Designing a nanobody against a helix-turn-helix transcriptional regulator

An exposed leucine stands out on one helix of the target, a helix-turn-helix transcriptional regulator, as a greasy knob among charged neighbors. This tutorial follows a nanobody modelled against that site. Each round makes one or more changes to the incumbent, the best design so far, and is judged against it. All structures are predicted, and every effect comes from comparing computed interfaces rather than from measurement.

Target sequence: MATRSIEIGPAGIQAARNIERLRLLRGLSQRGLAERCTALGRPMTNIALSRTERARRRCDVDDLVAIASALGVSPISLLTTWAAPRG

Starting nanobody: QVQLQESGGGLVQAGGSLRLSCAASGRTSSKYNIGWFRQAPGKEREFVATVIRKYDIIVYADFVKGRFTLSRDNAKNMVYLQMNSLKPEDTAVYYCGATDDSPSSLDAEDMDYWGQGTQVTVSS

The predicted pose of the binder on its target:
Amino acid sequence: MATRSIEIGPAGIQAARNIERLRLLRGLSQRGLAERCTALGRPMTNIALSRTERARRRCDVDDLVAIASALGVSPISLLTTWAAPRG
Amino acid sequence: QVQLQESGGGLVQAGGSLRLSCAASGRTSSKYNIGWFRQAPGKEREFVATVIRKYDIIVYADFVKGRFTLSRDNAKNMVYLQMNSLKPEDTAVYYCGATDDSPSSLDAEDMDYWGQGTQVTVSS
Repeated sequence: MATRSIEIGPAGIQAARNIERLRLLRGLSQRGLAERCTALGRPMTNIALSRTERARRRCDVDDLVAIASALGVSPISLLTTWAAPRG
Repeated sequence: QVQLQESGGGLVQAGGSLRLSCAASGRTSSKYNIGWFRQAPGKEREFVATVIRKYDIIVYADFVKGRFTLSRDNAKNMVYLQMNSLKPEDTAVYYCGATDDSPSSLDAEDMDYWGQGTQVTVSS
């Protein structure tokens, strides 16, 4: 029987989207970003990052800070809503 | 099932230009991210440029910086790579690759489909 888990909420979903978008804008593969995180002292695999970007893995505070550092942004940038062109 | 066919490769002098084409066909091919990769002899296949449908953006590898331009014709299921200011180090087999994964990966090993490749040779 699976244990009840806490759902990934809106902030976690927003972080997942921001991570993917910023990684892509930098031309980084998931493996490339994971390697940067690992080099900064936070072990990360491309599989774990893929799950994080799909909101299938919780992005805890330490992951968030490491990923932000690897992307060259403030952690707050991963929590804010990115404005798309209005259509 | 998606089929990809590259064309437009050839021999060109340094400083020259080539335009590569990737024709996509097959059911549901329009839902795929289609991009360009390249493989020089003895090297791993590396990302060059791709369309990211989820965000309606085009992304380029850092080494491209202004020399290559990716464009698309969605009505014809075509993706083009205009390569200008070619250098001998651009010599490689160029492949188009496709994936429907979300989030989109830029790793060659995560592509679902590949074309057969087109040779680009840049002479000095």

Residues are numbered sequentially along each chain, not by an antibody scheme. The leucine is target L24, and at the start it is surrounded by the binder's I52, Y55 and V59 from the CDR2 loop and L106 from CDR3. On either side, binder K54 forms a salt bridge with target E20, and binder E109 with target R31.

Problem. Round 1 changes Y to P at position 55 in CDR2 and S to L at position 105 in CDR3. How does the pair fare?

Solution. It ranks worse. Binder Y55 hydrogen bonds to target E20 and lies against E20, R21 and L24, while binder S105 only grazes target R23 and Q30. The variant has no reliable pose. Losing the tyrosine is the likelier cause, though this round cannot separate the changes.

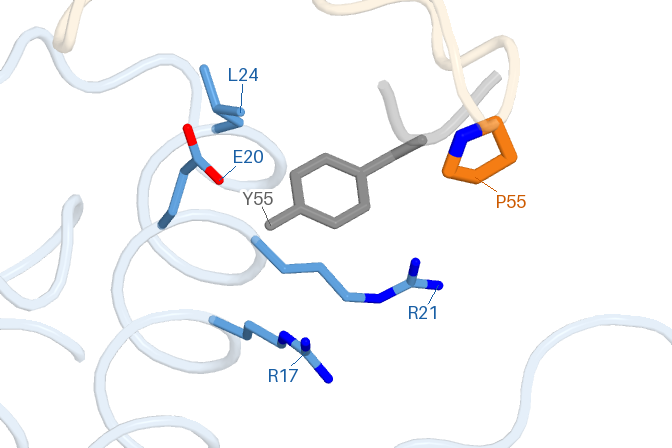
Y to P at position 55, overlaid on the incumbent's pose, with the old side chain gray, the new one orange and target R17, E20, R21 and L24 blue. In every panel, a dashed line is a polar contact in that particular model; the discussion ignores those that don't recur across predictions.

Problem. What follows in round 2 from I to R at position 52 in CDR2?

Solution. The design is predicted to bind more weakly. Binder I52 rests on target L24, and the arginine cannot be placed with confidence. A long, charged side chain is probably a poor partner for a leucine flanked by arginines.

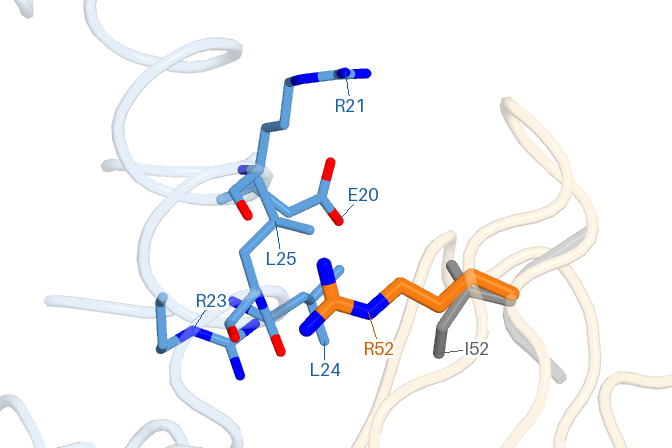
I to R at position 52, overlaid on the incumbent's pose near target R21, R23 and L24.

Problem. Round 3 changes Y to G at position 55. What does this do on its own?

Solution. The modelled interface deteriorates. No dependable pose emerges, but glycine has neither a hydroxyl for target E20 nor a ring to cover target R21 and L24. The tyrosine appears to matter, which also fits round 1.

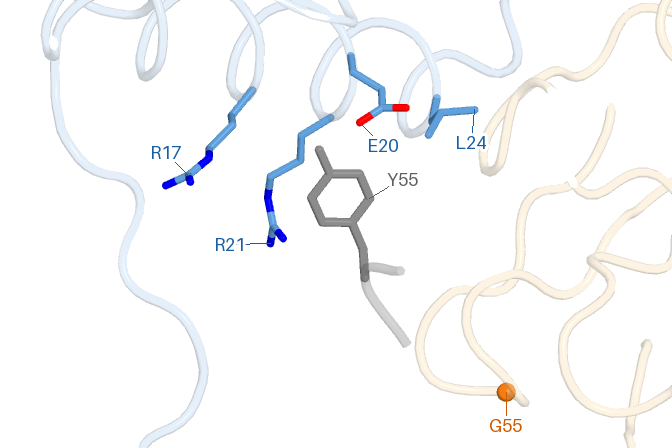
Y to G at position 55, overlaid on the incumbent's pose near target E20, R21 and L24.

Problem. How does S to Q at position 105 perform in round 4?

Solution. It is predicted to be neutral, and the incumbent stays. The serine only brushes target R23 and Q30, so there may be little to lose. Where the glutamine sits is uncertain.

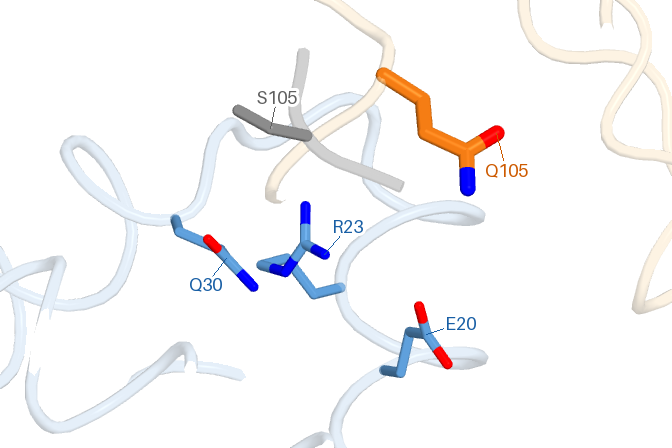
S to Q at position 105, with target E20, R23 and Q30.

Problem. Round 5 changes V to D at position 59 in CDR2. What is the effect?

Solution. The change is predicted to diminish binding. Binder V59 is part of the nonpolar cluster around target L24. The variant's pose is unresolved, but burying a carboxylate against leucine would plausibly be costly.

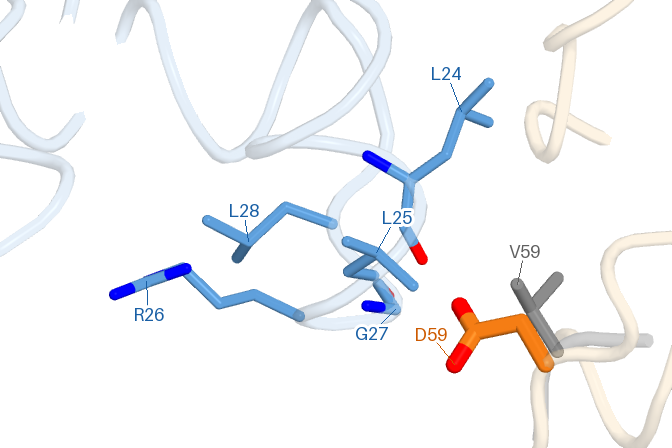
V to D at position 59, overlaid on the incumbent's pose near target L24, L25 and G27.

Problem. Round 6 pairs I to L at position 52 with L to D at position 106 in CDR3. Where does it rank?

Solution. It ranks worse, so the starting design remains the incumbent. Both original residues touch target L24, and binder L106 also meets target G27 and S29. Adding charge at 106 is chemically the harsher change, but without a trustworthy pose or separate tests, blaming it is a guess.

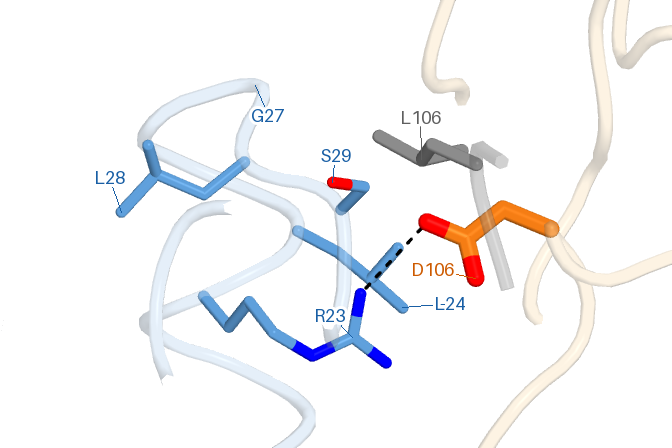
L to D at position 106, with target L24, G27 and S29.

Problem. What does I to M at position 57 in CDR2 bring in round 7?

Solution. This design is predicted to bind far more tightly and becomes the incumbent. Isoleucine touches target L25, whereas methionine reaches both L24 and L25, perhaps because it is longer and unbranched. Elsewhere, binder E44 gains a salt bridge with target R31, binder S104 settles against target L24, and binder D107 hydrogen bonds to the backbone of target Q30.

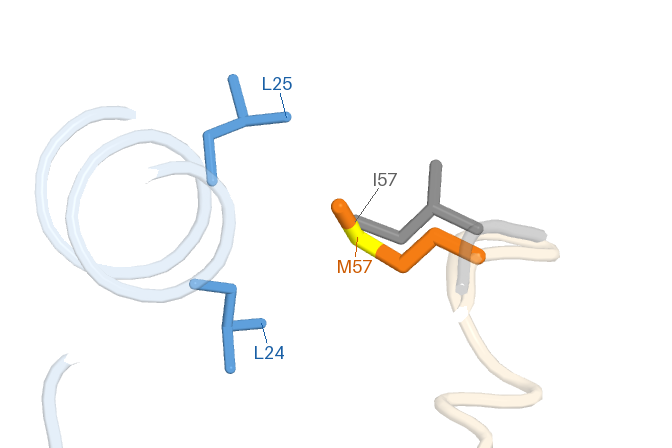
I to M at position 57, with target L24 and L25.

Problem. Round 8 changes S to H at position 105. How does the interface respond?

Solution. The change is predicted to be deleterious. In the incumbent, binder S105 nestles against target Q30, and their backbones share a hydrogen bond. Histidine contacts target L24 instead. Binder P103 gains a backbone hydrogen bond to target R23, but the contacts that binder E44, S104 and D107 gain in round 7 vanish, suggesting that the ring displaces CDR3.

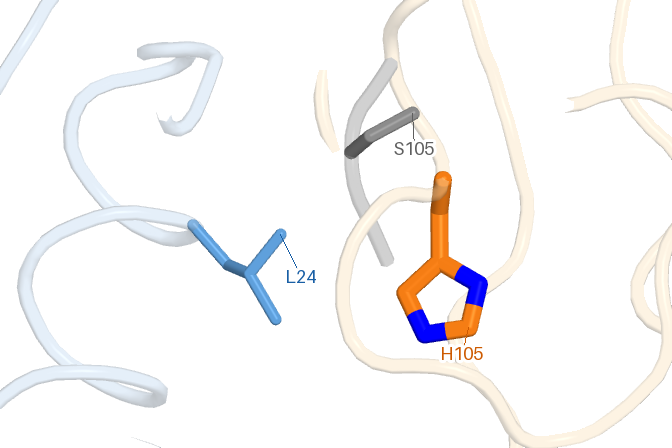
S to H at position 105 beside target L24, with the incumbent overlaid on the new pose.

Problem. In round 9, what comes of I to Y at position 52?

Solution. Predicted binding is much weaker. The isoleucine sits against target L24, and the tyrosine variant has no convincing pose. Taken with arginine, this suggests that the position has little room for a larger, more polar side chain.

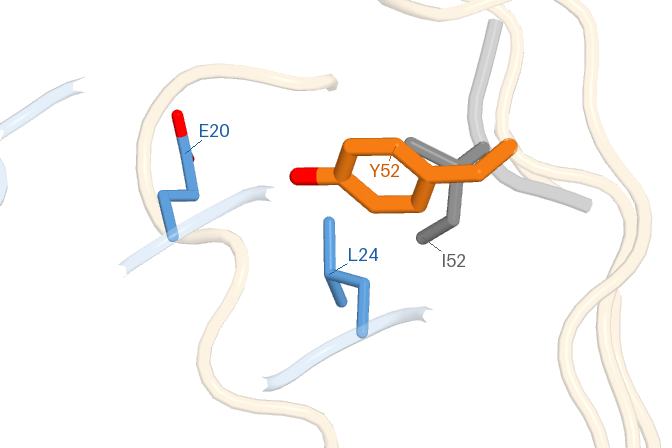
I to Y at position 52, with target E20 and L24.

Problem. Round 10 changes S to W at position 104 and D to S at position 107, both in CDR3. What happens?

Solution. The modelled interface deteriorates sharply. Binder S104 touches target L24 and makes backbone hydrogen bonds to target E20 and R23. Binder D107 hydrogen bonds to target S29 and the backbone of Q30 and R31, at the start of a helix, where a carboxylate is typically well suited. The variant cannot be placed reliably, and the added bulk, the lost carboxylate or both could be responsible.

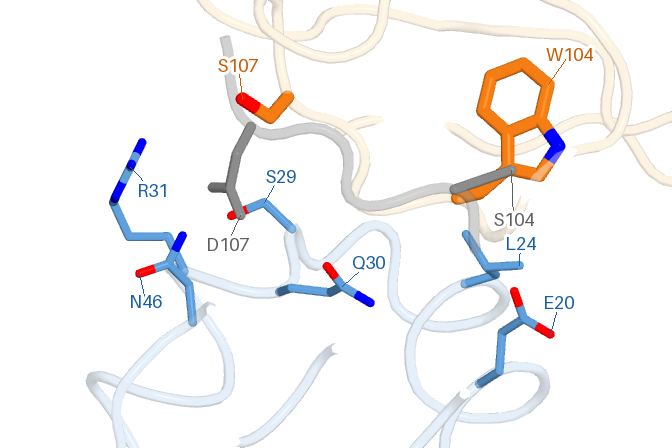
S to W at position 104 and D to S at position 107, with target E20, L24, S29, Q30 and R31.

Problem. What does K to S at position 31 in the binder's CDR1 do in round 11?

Solution. The design ranks about the same, and the change is not kept. Neither residue holds a steady contact with the target. Binder M57 slips off target L24, with no evident cost here.

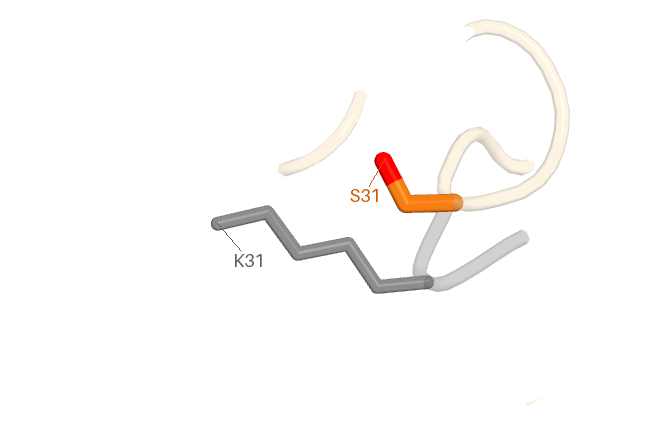
K to S at binder position 31, with no target residue near enough to draw.

Problem. Round 12 combines I to T at position 34 in CDR1 with S to T at position 104. How does it compare?

Solution. The pair is predicted to boost binding, and both changes are carried forward. Binder position 34 makes no lasting target contact before or after. Binder T104 keeps a backbone hydrogen bond to target R23 and contact with L24, while its side chain now hydrogen bonds to target E20 and R23 and presses against E20. Binder E44 loses its bridge to target R31, and binder D107 its bond to target Q30. The contacts point to position 104, but neither change is tested alone.

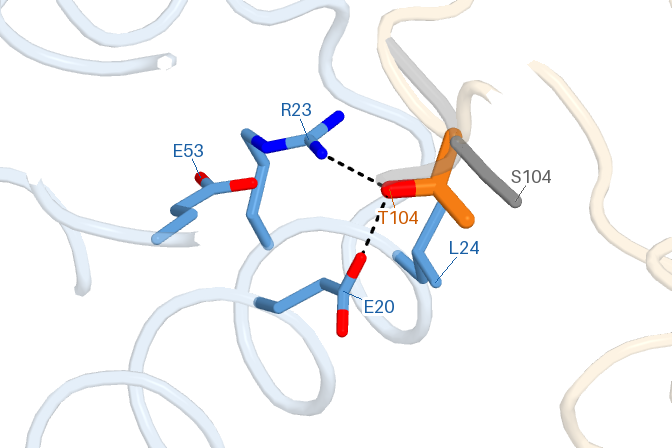
S to T at position 104, with target E20, R23 and L24.

Problem. Round 13 makes S to D at position 105 and L to D at position 106. What is the result?

Solution. The design ranks far worse. Binder S105 makes backbone hydrogen bonds with target R23 and Q30, and binder L106 leans on target L24 and S29. The new contacts cannot be determined. Both rounds with aspartate at 106 fare poorly, consistent with a need for nonpolar packing, though neither isolates it.

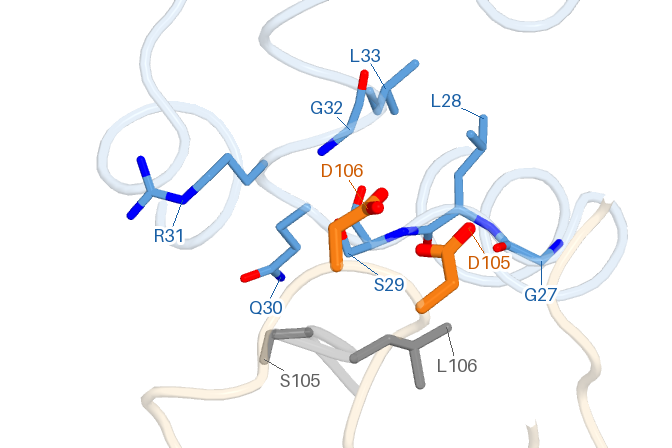
S to D at position 105 and L to D at position 106, overlaid on the incumbent's pose near target G27, S29 and Q30.

Problem. How does T to P at position 104 fare in round 14?

Solution. The modelled interface improves, and proline joins the incumbent. It gives up threonine's hydrogen bonds to target E20 and R23 and only skims R23 and L24. However, binder P103 now lies against target E20 and L24, and binder L106 reaches target G27, while binder M57 leaves target L25. Proline may stiffen the loop in a shape that positions its neighbors well.

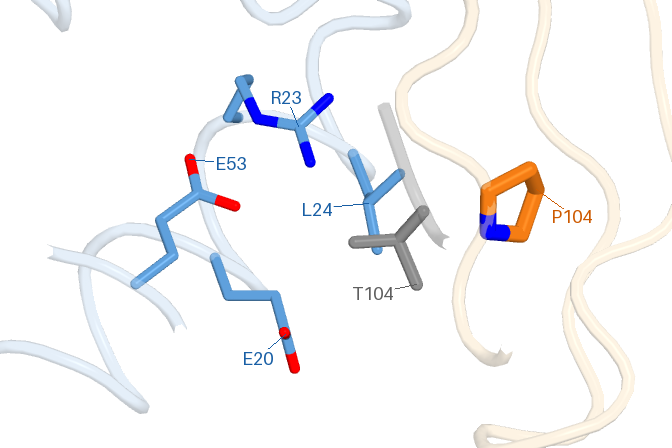
T to P at position 104, with target E20, R23 and L24.

Problem. Round 15 changes V to G at position 59 and S to K at position 105. What do they do together?

Solution. They are predicted to diminish binding. Glycine hardly reaches target L24, which valine contacts closely. Lysine preserves serine's contacts with target R23 and Q30, and binder M57 regains target L25. The missing valine seems the likelier cause, although lysine's charge could contribute.

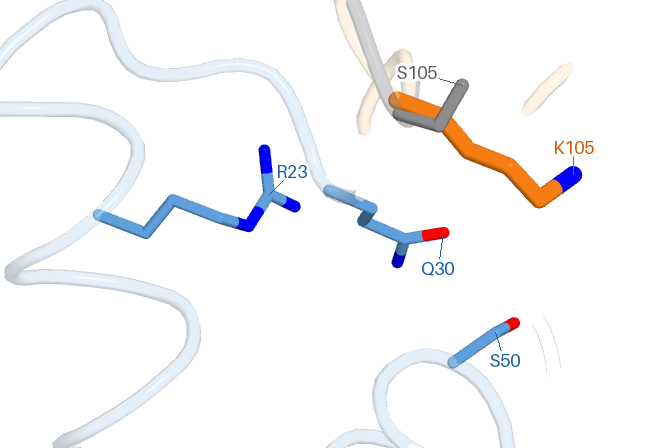
S to K at position 105, with target R23, Q30 and S50.

Problem. What does V to I at position 59 yield in round 16?

Solution. The variant is predicted to bind far more weakly. Isoleucine keeps valine's contact with target L24 and adds L25, while binder P104 replaces P103 against target L24. These contacts do not explain so large a drop.

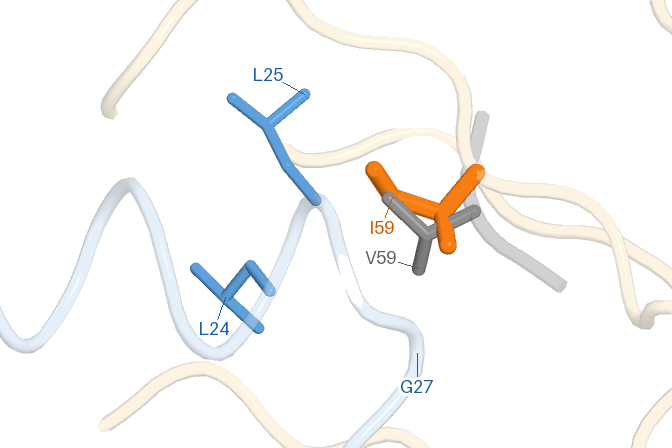
V to I at position 59, with target L24, L25 and G27.

Problem. Round 17 changes P to F at position 104. How does it rank?

Solution. It ranks far worse. Where proline makes only glancing contact, phenylalanine forms backbone hydrogen bonds to target E20 and R23, and binder M57 recovers target L25. Yet binder P103 leaves target L24 and meets target E53 and R54. A large ring probably pushes the loop out of place, which would also fit tryptophan in round 10.

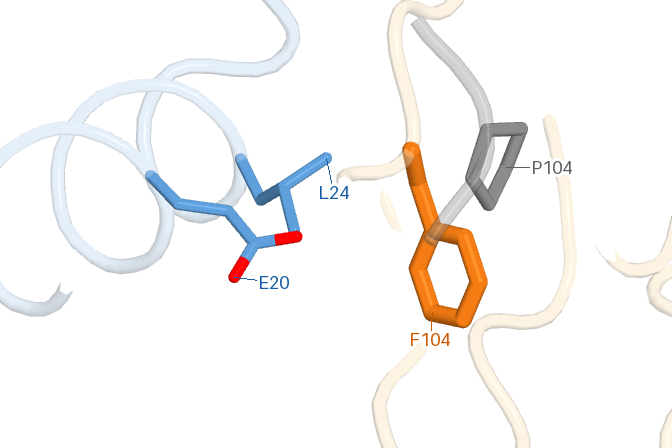
P to F at position 104, with target E20 and L24.

The best design overall is the incumbent from round 14, which carries I to T at position 34, I to M at position 57 and S to P at position 104. It ranks far better than the start, and its interface is predicted with confidence.

Final nanobody: QVQLQESGGGLVQAGGSLRLSCAASGRTSSKYNTGWFRQAPGKEREFVATVIRKYDMIVYADFVKGRFTLSRDNAKNMVYLQMNSLKPEDTAVYYCGATDDSPPSLDAEDMDYWGQGTQVTVSS

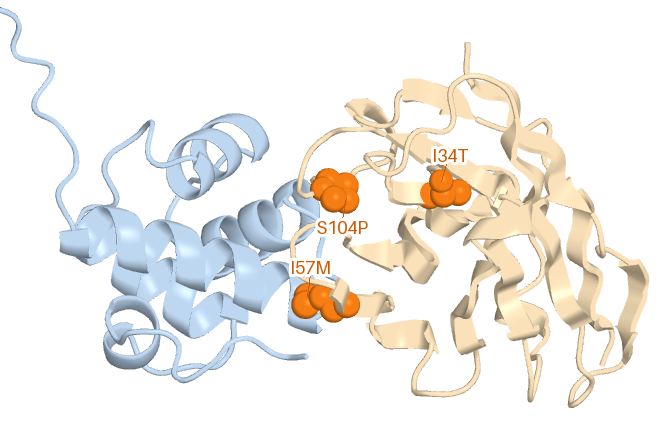
The final complex, with the target pale blue, the binder pale orange and side chains that differ from the start as orange spheres.

The predictions favor a binder that encloses target L24 in closely fitted, largely nonpolar side chains: I52, Y55, M57, V59, P103 and L106. They prefer flexible methionine at 57, valine over the larger isoleucine at 59, and a tyrosine at 55 that also hydrogen bonds to target E20. At binder position 104 they favor a compact residue, with proline the best of those tried.

Around that core, the favored design keeps salt bridges from binder K54 to target E20 and from binder E109 to target R31. It also holds the small binder S105 against target Q30, and the carboxylate of binder D107 against target S29 to R31. The predictions argue against charge at binder positions 52, 59 and probably 106, against removing the ring at 55, and against aromatic rings at 52, 104 or 105.